# Minibinder substitutions against UbiE

The target was the ubiquinone/menaquinone biosynthesis C-methylase UbiE from Bacillales.

Target sequence: MTCIDLSGEMVRHCKEKGLNASVMDFYQLEFPDYSFDAVYALNCLLHVPKQELGQVLAEIRRVLKPNGLFYMGVYGGRDSEGIWENDVCEPKRFFSFYTDSAIQEAVKPYFKLDSYRIVPLQQDELHFQSLILIP

Starting minibinder: QSQYKITISKGVKINVPASPFNGLYITFSARGNELYIYVYGDFELESMEEEVEITPSGRPVIVNEMVFRSKDGSKEIRQEIAVFAKKSQ

Predicted structure:
Amino acid sequence: MTCIDLSGEMVRHCKEKGLNASVMDFYQLEFPDYSFDAVYALNCLLHVPKQELGQVLAEIRRVLKPNGLFYMGVYGGRDSEGIWENDVCEPKRFFSFYTDSAIQEAVKPYFKLDSYRIVPLQQDELHFQSLILIP
Amino acid sequence: QSQYKITISKGVKINVPASPFNGLYITFSARGNELYIYVYGDFELESMEEEVEITPSGRPVIVNEMVFRSKDGSKEIRQEIAVFAKKSQ
């Protein structure tokens, strides 16, 4: 079984170049069509601007085999997007948060949604959104 | 810094100390069939519970639910990962 590494450059670019640099590896995955049995994106796609998420999802679908599995996990539960002003990291990080209905609608043009789960938190309004997706 | 291990299907690195919570920083590193979770800052991994499930479309997955607790005990943050179960056996 073959899986891809979606990490690499994002952490380095987040700290050096700004938000859009942190997701460039996702926009143009340097792999052939149908290369992977599974793709896992955990705590990473919430850094993609909402207007650009579709482009990233299309690339993930392209590299995934027809019978493959895409796992996506992000925090969300409210509709917001922008630099997190209370972030202690420097530079402060960009986050996109989707309501439960919005994240499901965002993925449906690209994947069949096989499972959607919420992992509740005691924190204000955010929860973990756990998605199992098939091409 | 604490290091924890999940057995996964191969090949995914999950990077970025990304959580929208100050004091909780998580990175992931995949090596072969193992996912290593590194937690640092003001939180530690308190528990990791594994459950074998079949998705609605019939896909076998292993779900790992993770509970992170602040070092002073006052805060709890949760997330999970679902990994592709091995086809054989």

All structures and binding changes were computational predictions, unconfirmed by measurement.

## Round 1: serine 19 to alanine

Binder Ser19, on strand 2, hydrogen-bonded through its backbone to target Arg93. The substitution left predicted binding about level and was not kept. The pose shifted and Ala19 only grazed Arg93, suggesting that the bond mattered little here.

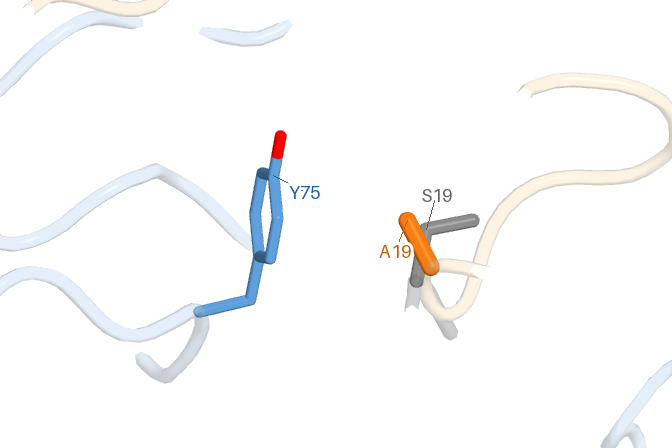
Serine 19 to alanine near target Tyr75, with the old side chain gray, the new one orange and the target blue. In every panel, a dashed line is a polar contact in that particular model; the text goes by what most predictions agree on, which may be fewer bonds.

## Round 2: lysine 13 to tyrosine

Binder loop residue Lys13 had no lasting target contact. The modelled interaction was essentially unchanged, so lysine stayed. Tyr13 met target Met1, Ala38 and Tyr40 and paired backbones with Thr2, but the shifted pose cost binder Pro20 its aromatic contacts, perhaps cancelling the gain.

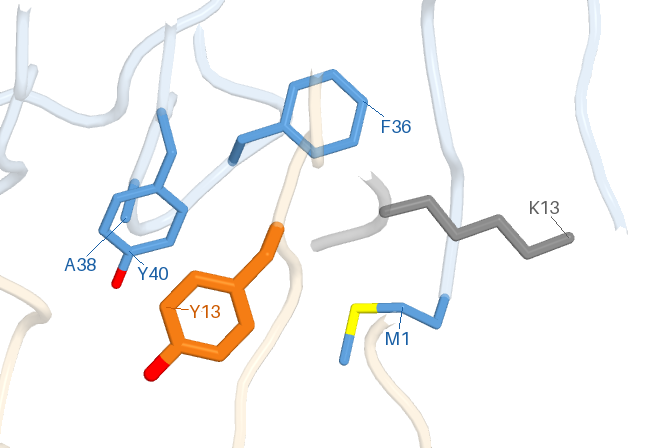
Lysine 13 to tyrosine beside target Met1, Phe36, Ala38 and Tyr40, with the old binder overlaid on the new pose.

## Round 3: alanine 18 to tryptophan, arginine 59 to valine, arginine 78 to methionine, alanine 82 to tryptophan

Binder Ala18 touched target Asn43, Arg59 bonded to the target backbone at Asn67 and Gly68, Arg78 met target Val119, and Ala82 lay against target Tyr71 and Ile132. The modelled interface deteriorated sharply, and the set was dropped. No reliable pose emerged, so crowding by the tryptophans remained a guess.

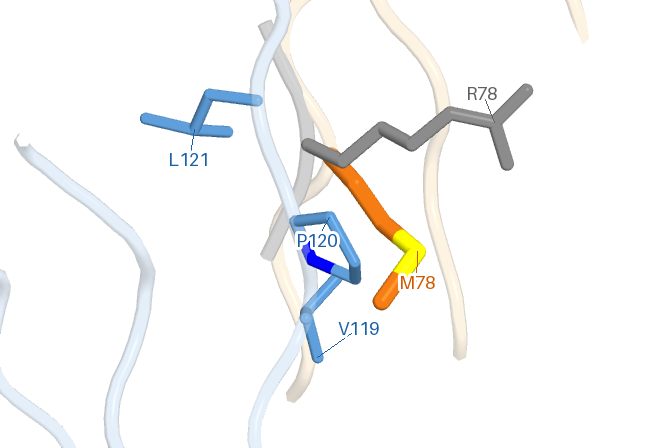
Arginine 78 to methionine, overlaid on the earlier pose near target Val119, Pro120 and Leu121.

## Round 4: phenylalanine 21 to isoleucine, glutamine 79 to methionine

Binder loop residue Phe21 rested against target Tyr75, Leu121 and Leu126, while Gln79 on strand 7 hydrogen-bonded to target Asn43 and Tyr75. The pair was predicted to diminish binding and was discarded. In a shifted pose, Ile21 retained only Leu121, and Met79 packed without hydrogen bonds. Losing either the ring or the amide could have been responsible.

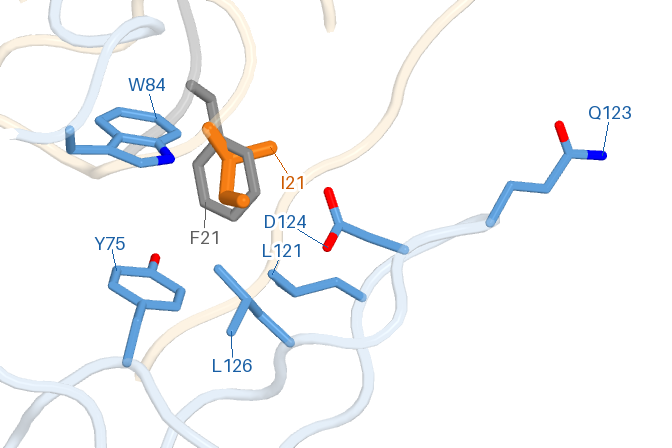
Phenylalanine 21 to isoleucine among target Tyr75, Trp84, Leu121 and Leu126.

## Round 5: valine 16 to leucine, arginine 59 to isoleucine

Binder Val16 brushed target His47, and Arg59 on strand 6 bonded to the target backbone. The modelled interaction got weaker, so neither substitution was retained. Both new residues made only glancing contacts, and isoleucine's inability to replace arginine's hydrogen bonds may have contributed.

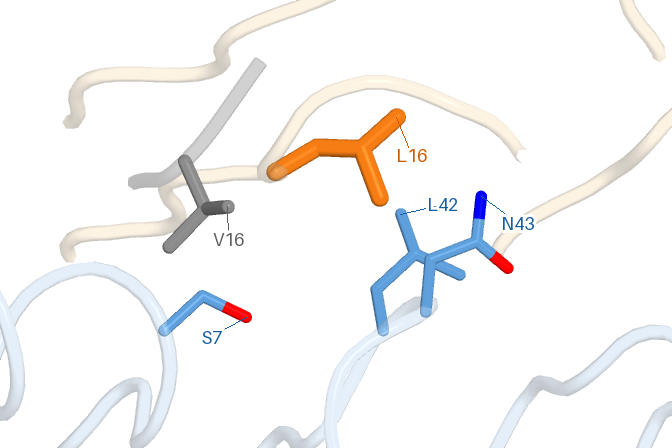
Valine 16 to leucine near target Ser7, Leu42 and Asn43, with the old binder overlaid on the new pose.

## Round 6: glycine 11 to arginine, alanine 82 to leucine

Binder loop residue Gly11 grazed target Cys3 and Ile4; Ala82 on strand 7 faced target Tyr71 and Ile132. Together the substitutions were predicted to diminish binding greatly, and both were dropped. Arg11 found no stable partner, and Leu82 kept alanine's neighbours. Crowding at 82 or lost glycine flexibility were possible causes.

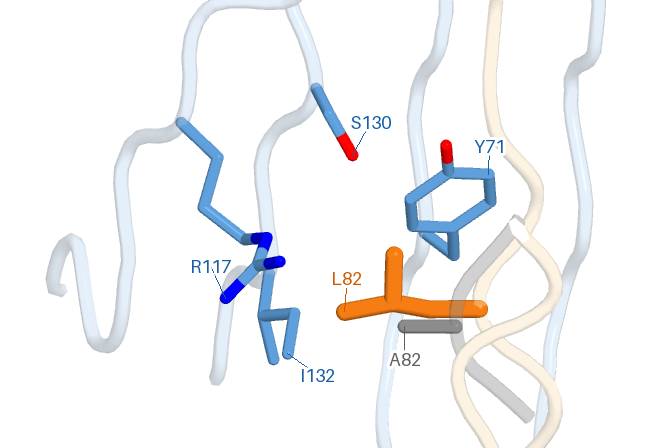
Alanine 82 to leucine beside target Tyr71, Arg117, Ser130 and Ile132.

## Round 7: isoleucine 14 to valine, proline 17 to methionine, alanine 18 to serine, serine 29 to glutamate

On binder strand 2, Ile14 skimmed target Ser7, Tyr40 and Leu42, Pro17 grazed target Arg93, and Ala18 touched target Asn43. Binder Ser29 had no steady partner. The modelled interface improved, and this became the working design.

In the new pose, Met17 packed against target Ile4, Phe26, Ala41 and Ile60 and paired backbones with target Tyr40 and Leu42. Ser18 made a backbone bond with target Ile4, Val14 met target Tyr40, and Glu29 stayed free. Proline lacks a backbone NH, so replacing it plausibly allowed strand pairing as well as hydrophobic packing, although no substitution was tested alone.

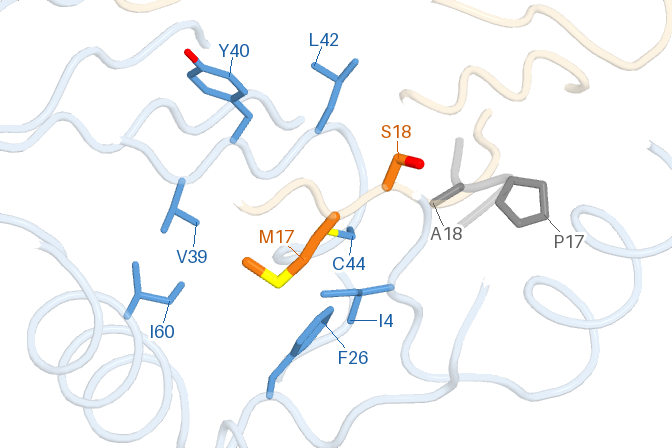
Proline 17 to methionine and alanine 18 to serine near target Ile4, Phe26, Tyr40, Leu42 and Ile60, with the old binder overlaid on the new pose.

## Round 8: valine 16 to isoleucine, phenylalanine 21 to lysine

Binder Val16 now touched target Tyr40, and Phe21 sat among target Asn43, Tyr75, Trp84 and Phe95. A weaker modelled interaction ruled the pair out. Ile16 kept its contact and added a backbone bond to target Thr2, whereas Lys21 made only a backbone bond to target Arg93. Lost aromatic packing seemed the likelier cause.

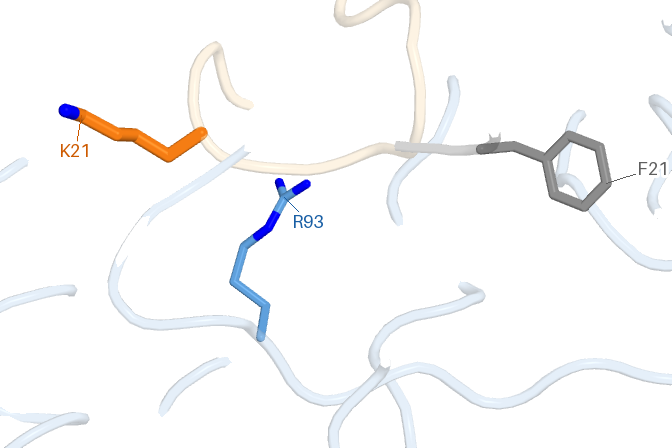
Phenylalanine 21 to lysine near target Arg93, with the old binder overlaid on the new pose.

## Round 9: valine 12 to isoleucine, asparagine 15 to alanine

Binder Val12 touched target Asp37 from a loop; Asn15 on strand 2 met target Phe36 and paired backbones with Ala38 and Tyr40. The substitutions were predicted to boost binding and were carried forward. Both positions kept their contacts, leaving the gain largely unexplained, though binder Gln1 newly reached target Lys17. Alanine may have suited the nonpolar surroundings better.

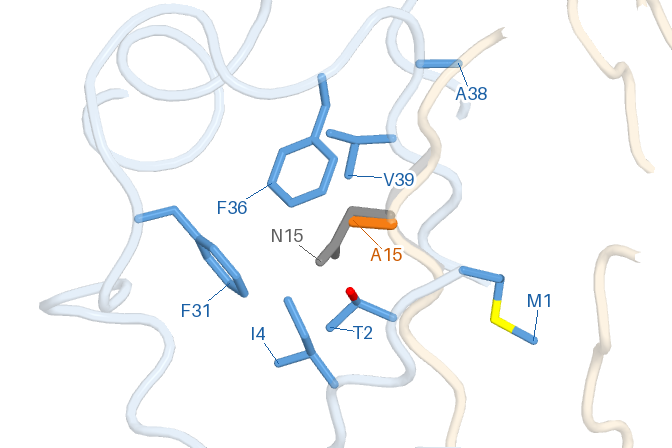
Asparagine 15 to alanine among target Ile4, Phe31, Phe36, Ala38 and Val39.

## Round 10: methionine 17 to isoleucine, tyrosine 40 to glutamate, glutamate 80 to arginine, alanine 82 to leucine

Binder Met17 occupied its hydrophobic site, binder Tyr40 touched target His13, Glu80 bonded to target Arg117 and Ser130, and Ala82 faced target Tyr71 and Ile132. The modelled interaction became much weaker, and the set was rejected. Ile17 kept its backbone bonds but lost target Ile4, Ala41 and Ile60, Glu40 disengaged, and Leu82 retained its neighbours. Arg80 replaced a salt bridge with likely repulsion from Arg117, one of several possible causes.

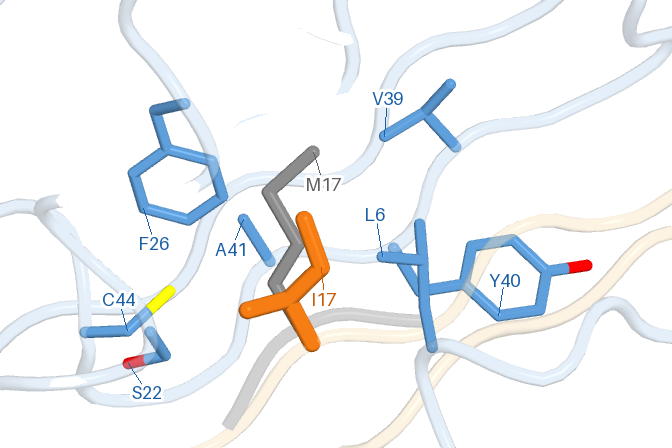
Methionine 17 to isoleucine near target Leu6, Phe26, Ala41 and Cys44.

## Round 11: glutamate 29 to aspartate, arginine 59 to tyrosine, serine 74 to phenylalanine, glutamate 76 to tyrosine

Binder Glu29 touched target Met1 and Leu19, while Arg59 bonded to target Gly68 and lay against Leu69 and Ile134. Binder Ser74 was free, and Glu76 grazed target Gln122. Predicted binding held steady, and the working design stood. Tyr59 lost the bond but added packing on target Asn67, perhaps compensating. Asp29 kept only Met1, while Phe74 and Tyr76 found little or nothing to touch.

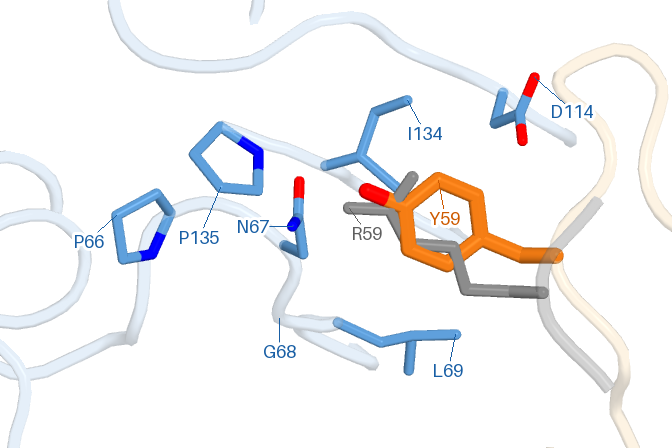
Arginine 59 to tyrosine beside target Asn67, Gly68, Leu69 and Ile134.

## Round 12: alanine 15 to phenylalanine

Binder Ala15 touched target Phe36 within the paired strands. The modelled interface neither improved nor deteriorated appreciably, so alanine remained. Phe15 preserved the backbone bonds and also reached target Leu29, Phe31 and Val39. The site apparently had room for a ring without needing one.

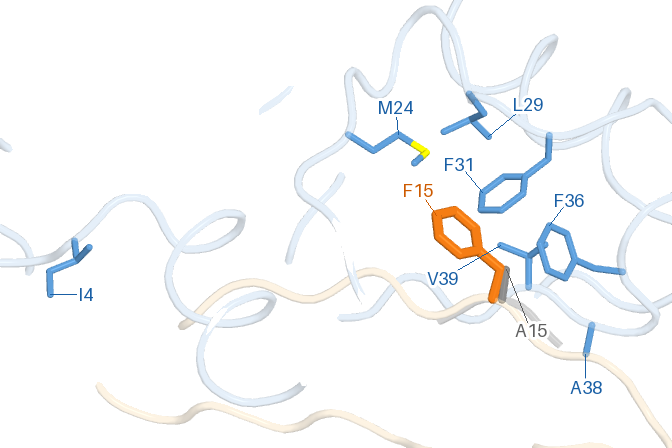
Alanine 15 to phenylalanine among target Leu29, Phe31, Phe36 and Val39.

## Round 13: leucine 35 to methionine, tyrosine 40 to valine, valine 61 to proline, arginine 78 to serine

Binder Leu35, Tyr40 and Val61 touched target Tyr40, His13 and Ile132, respectively, while Arg78 skimmed the area around target Val119. The modelled interface deteriorated badly, and nothing was kept. Met35 moved to target Met1, Val40 lost contact, and Ser78 brushed Val119. Pro61 met target Leu69 and Ile132 but may have distorted binder strand 6; the contacts alone did not settle the cause.

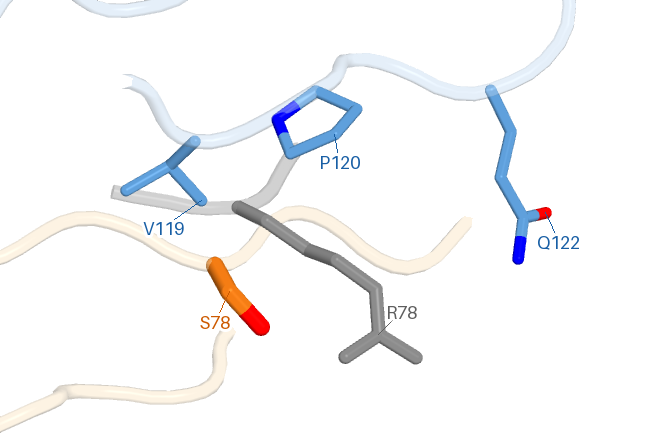
Arginine 78 to serine near target Val119, Pro120 and Gln122.

## Round 14: serine 18 to phenylalanine, tyrosine 25 to isoleucine, leucine 35 to valine, arginine 59 to tryptophan

Binder Ser18 lay loosely near target Ile4 and Leu42, Tyr25 touched target Met10, Leu35 met target Tyr40, and Arg59 bonded to target Gly68. This combination was predicted to diminish binding and was set aside. Phe18 gained packing on target Cys3, Met10, Cys14 and Leu42, and Ile25 kept Met10. However, Val35 disengaged and Trp59 touched only target Asn67, losses that may have outweighed the gain.

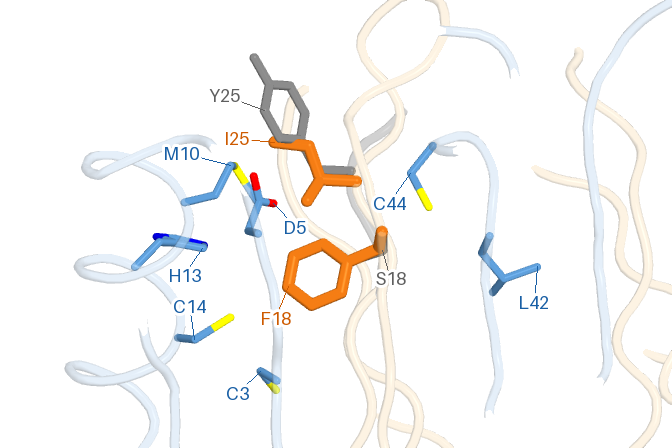
Serine 18 to phenylalanine and tyrosine 25 to isoleucine near target Cys3, Met10, Cys14 and Leu42.

## Round 15: phenylalanine 84 to leucine

Binder Phe84, on strand 7, rested against target Ala38, Gly68 and Leu69, with a backbone bond to target Tyr40. The modelled interaction got stronger, and leucine entered the working design. Leu84 exchanged Gly68 for target Asp37 and kept the rest, while binder Arg59 regained its bond to target Asn67. The smaller side chain probably fitted this edge more easily.

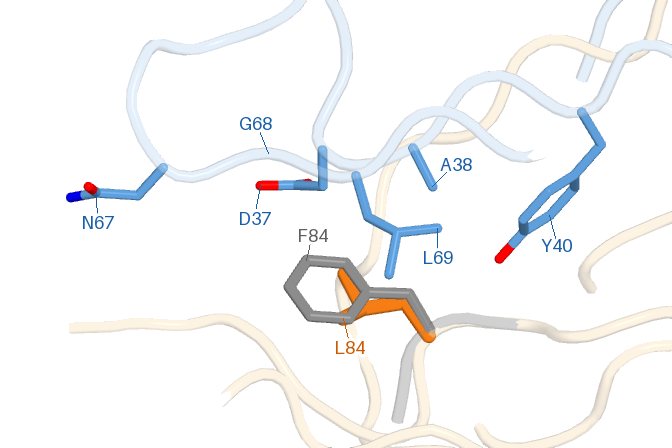
Phenylalanine 84 to leucine beside target Asp37, Ala38, Tyr40 and Leu69.

## Round 16: methionine 17 to glutamate, phenylalanine 21 to glutamate

Binder Met17 nestled against target Ile4, Phe26, Ala41 and Ile60, and Phe21 against target Asn43, Leu46, Tyr75, Trp84 and Phe95. The pair was predicted to diminish binding severely and was discarded. Both glutamates made only faint contact, the pose shifted, and binder Lys13 lost its backbone bonds. These largely nonpolar sites probably could not accommodate charge.

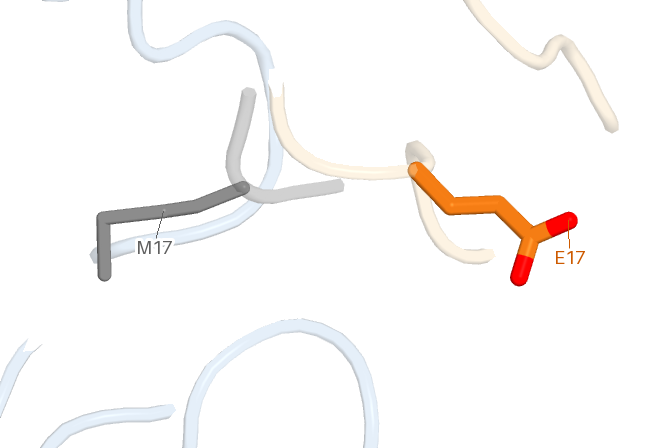
Methionine 17 to glutamate, with the old binder overlaid on the new pose and no target residue close enough to draw.

## The resulting design

The best design came from round 15, with predicted binding far stronger than at the start. It carried Ile12, Val14, Ala15, Met17, Ser18, Glu29 and Leu84.

Final sequence: QSQYKITISKGIKVAVMSSPFNGLYITFEARGNELYIYVYGDFELESMEEEVEITPSGRPVIVNEMVFRSKDGSKEIRQEIAVLAKKSQ

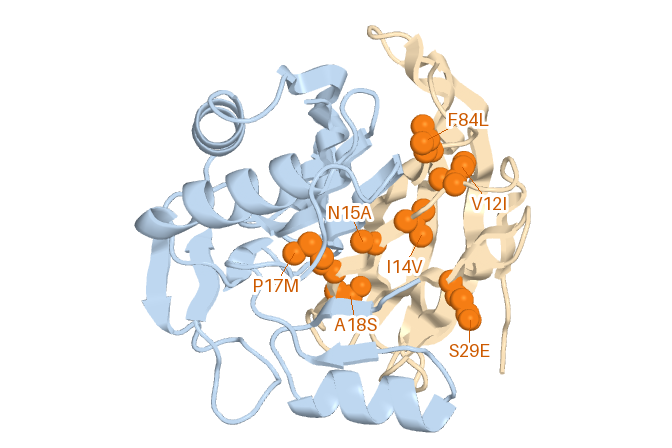
The final complex, with the target pale blue, the binder pale orange and the substituted side chains as orange spheres.

## What the target wanted

The predictions favored a binder strand spanning roughly positions 13 to 19 that paired backbones with target Asp37 to Leu42 and with target Thr2 and Ile4. They favored unbranched, hydrophobic methionine at binder position 17 and an aromatic ring at 21, facing target Tyr75, Trp84 and Phe95. Position 15 accepted alanine or phenylalanine.

On binder strand 7, the favored pattern was hydrogen-bonding Gln79, acidic Glu80 opposite target Arg117, small Ala82, and leucine over phenylalanine at 84. Binder Arg59 supplied bonds to the target backbone, though a variant with tyrosine there held level.

The predictions disfavored variants with charge at 17 or 21, arginine at 80, bulk at 82 or proline at 61. Each of these appeared alongside other substitutions, so their individual costs remained inferences.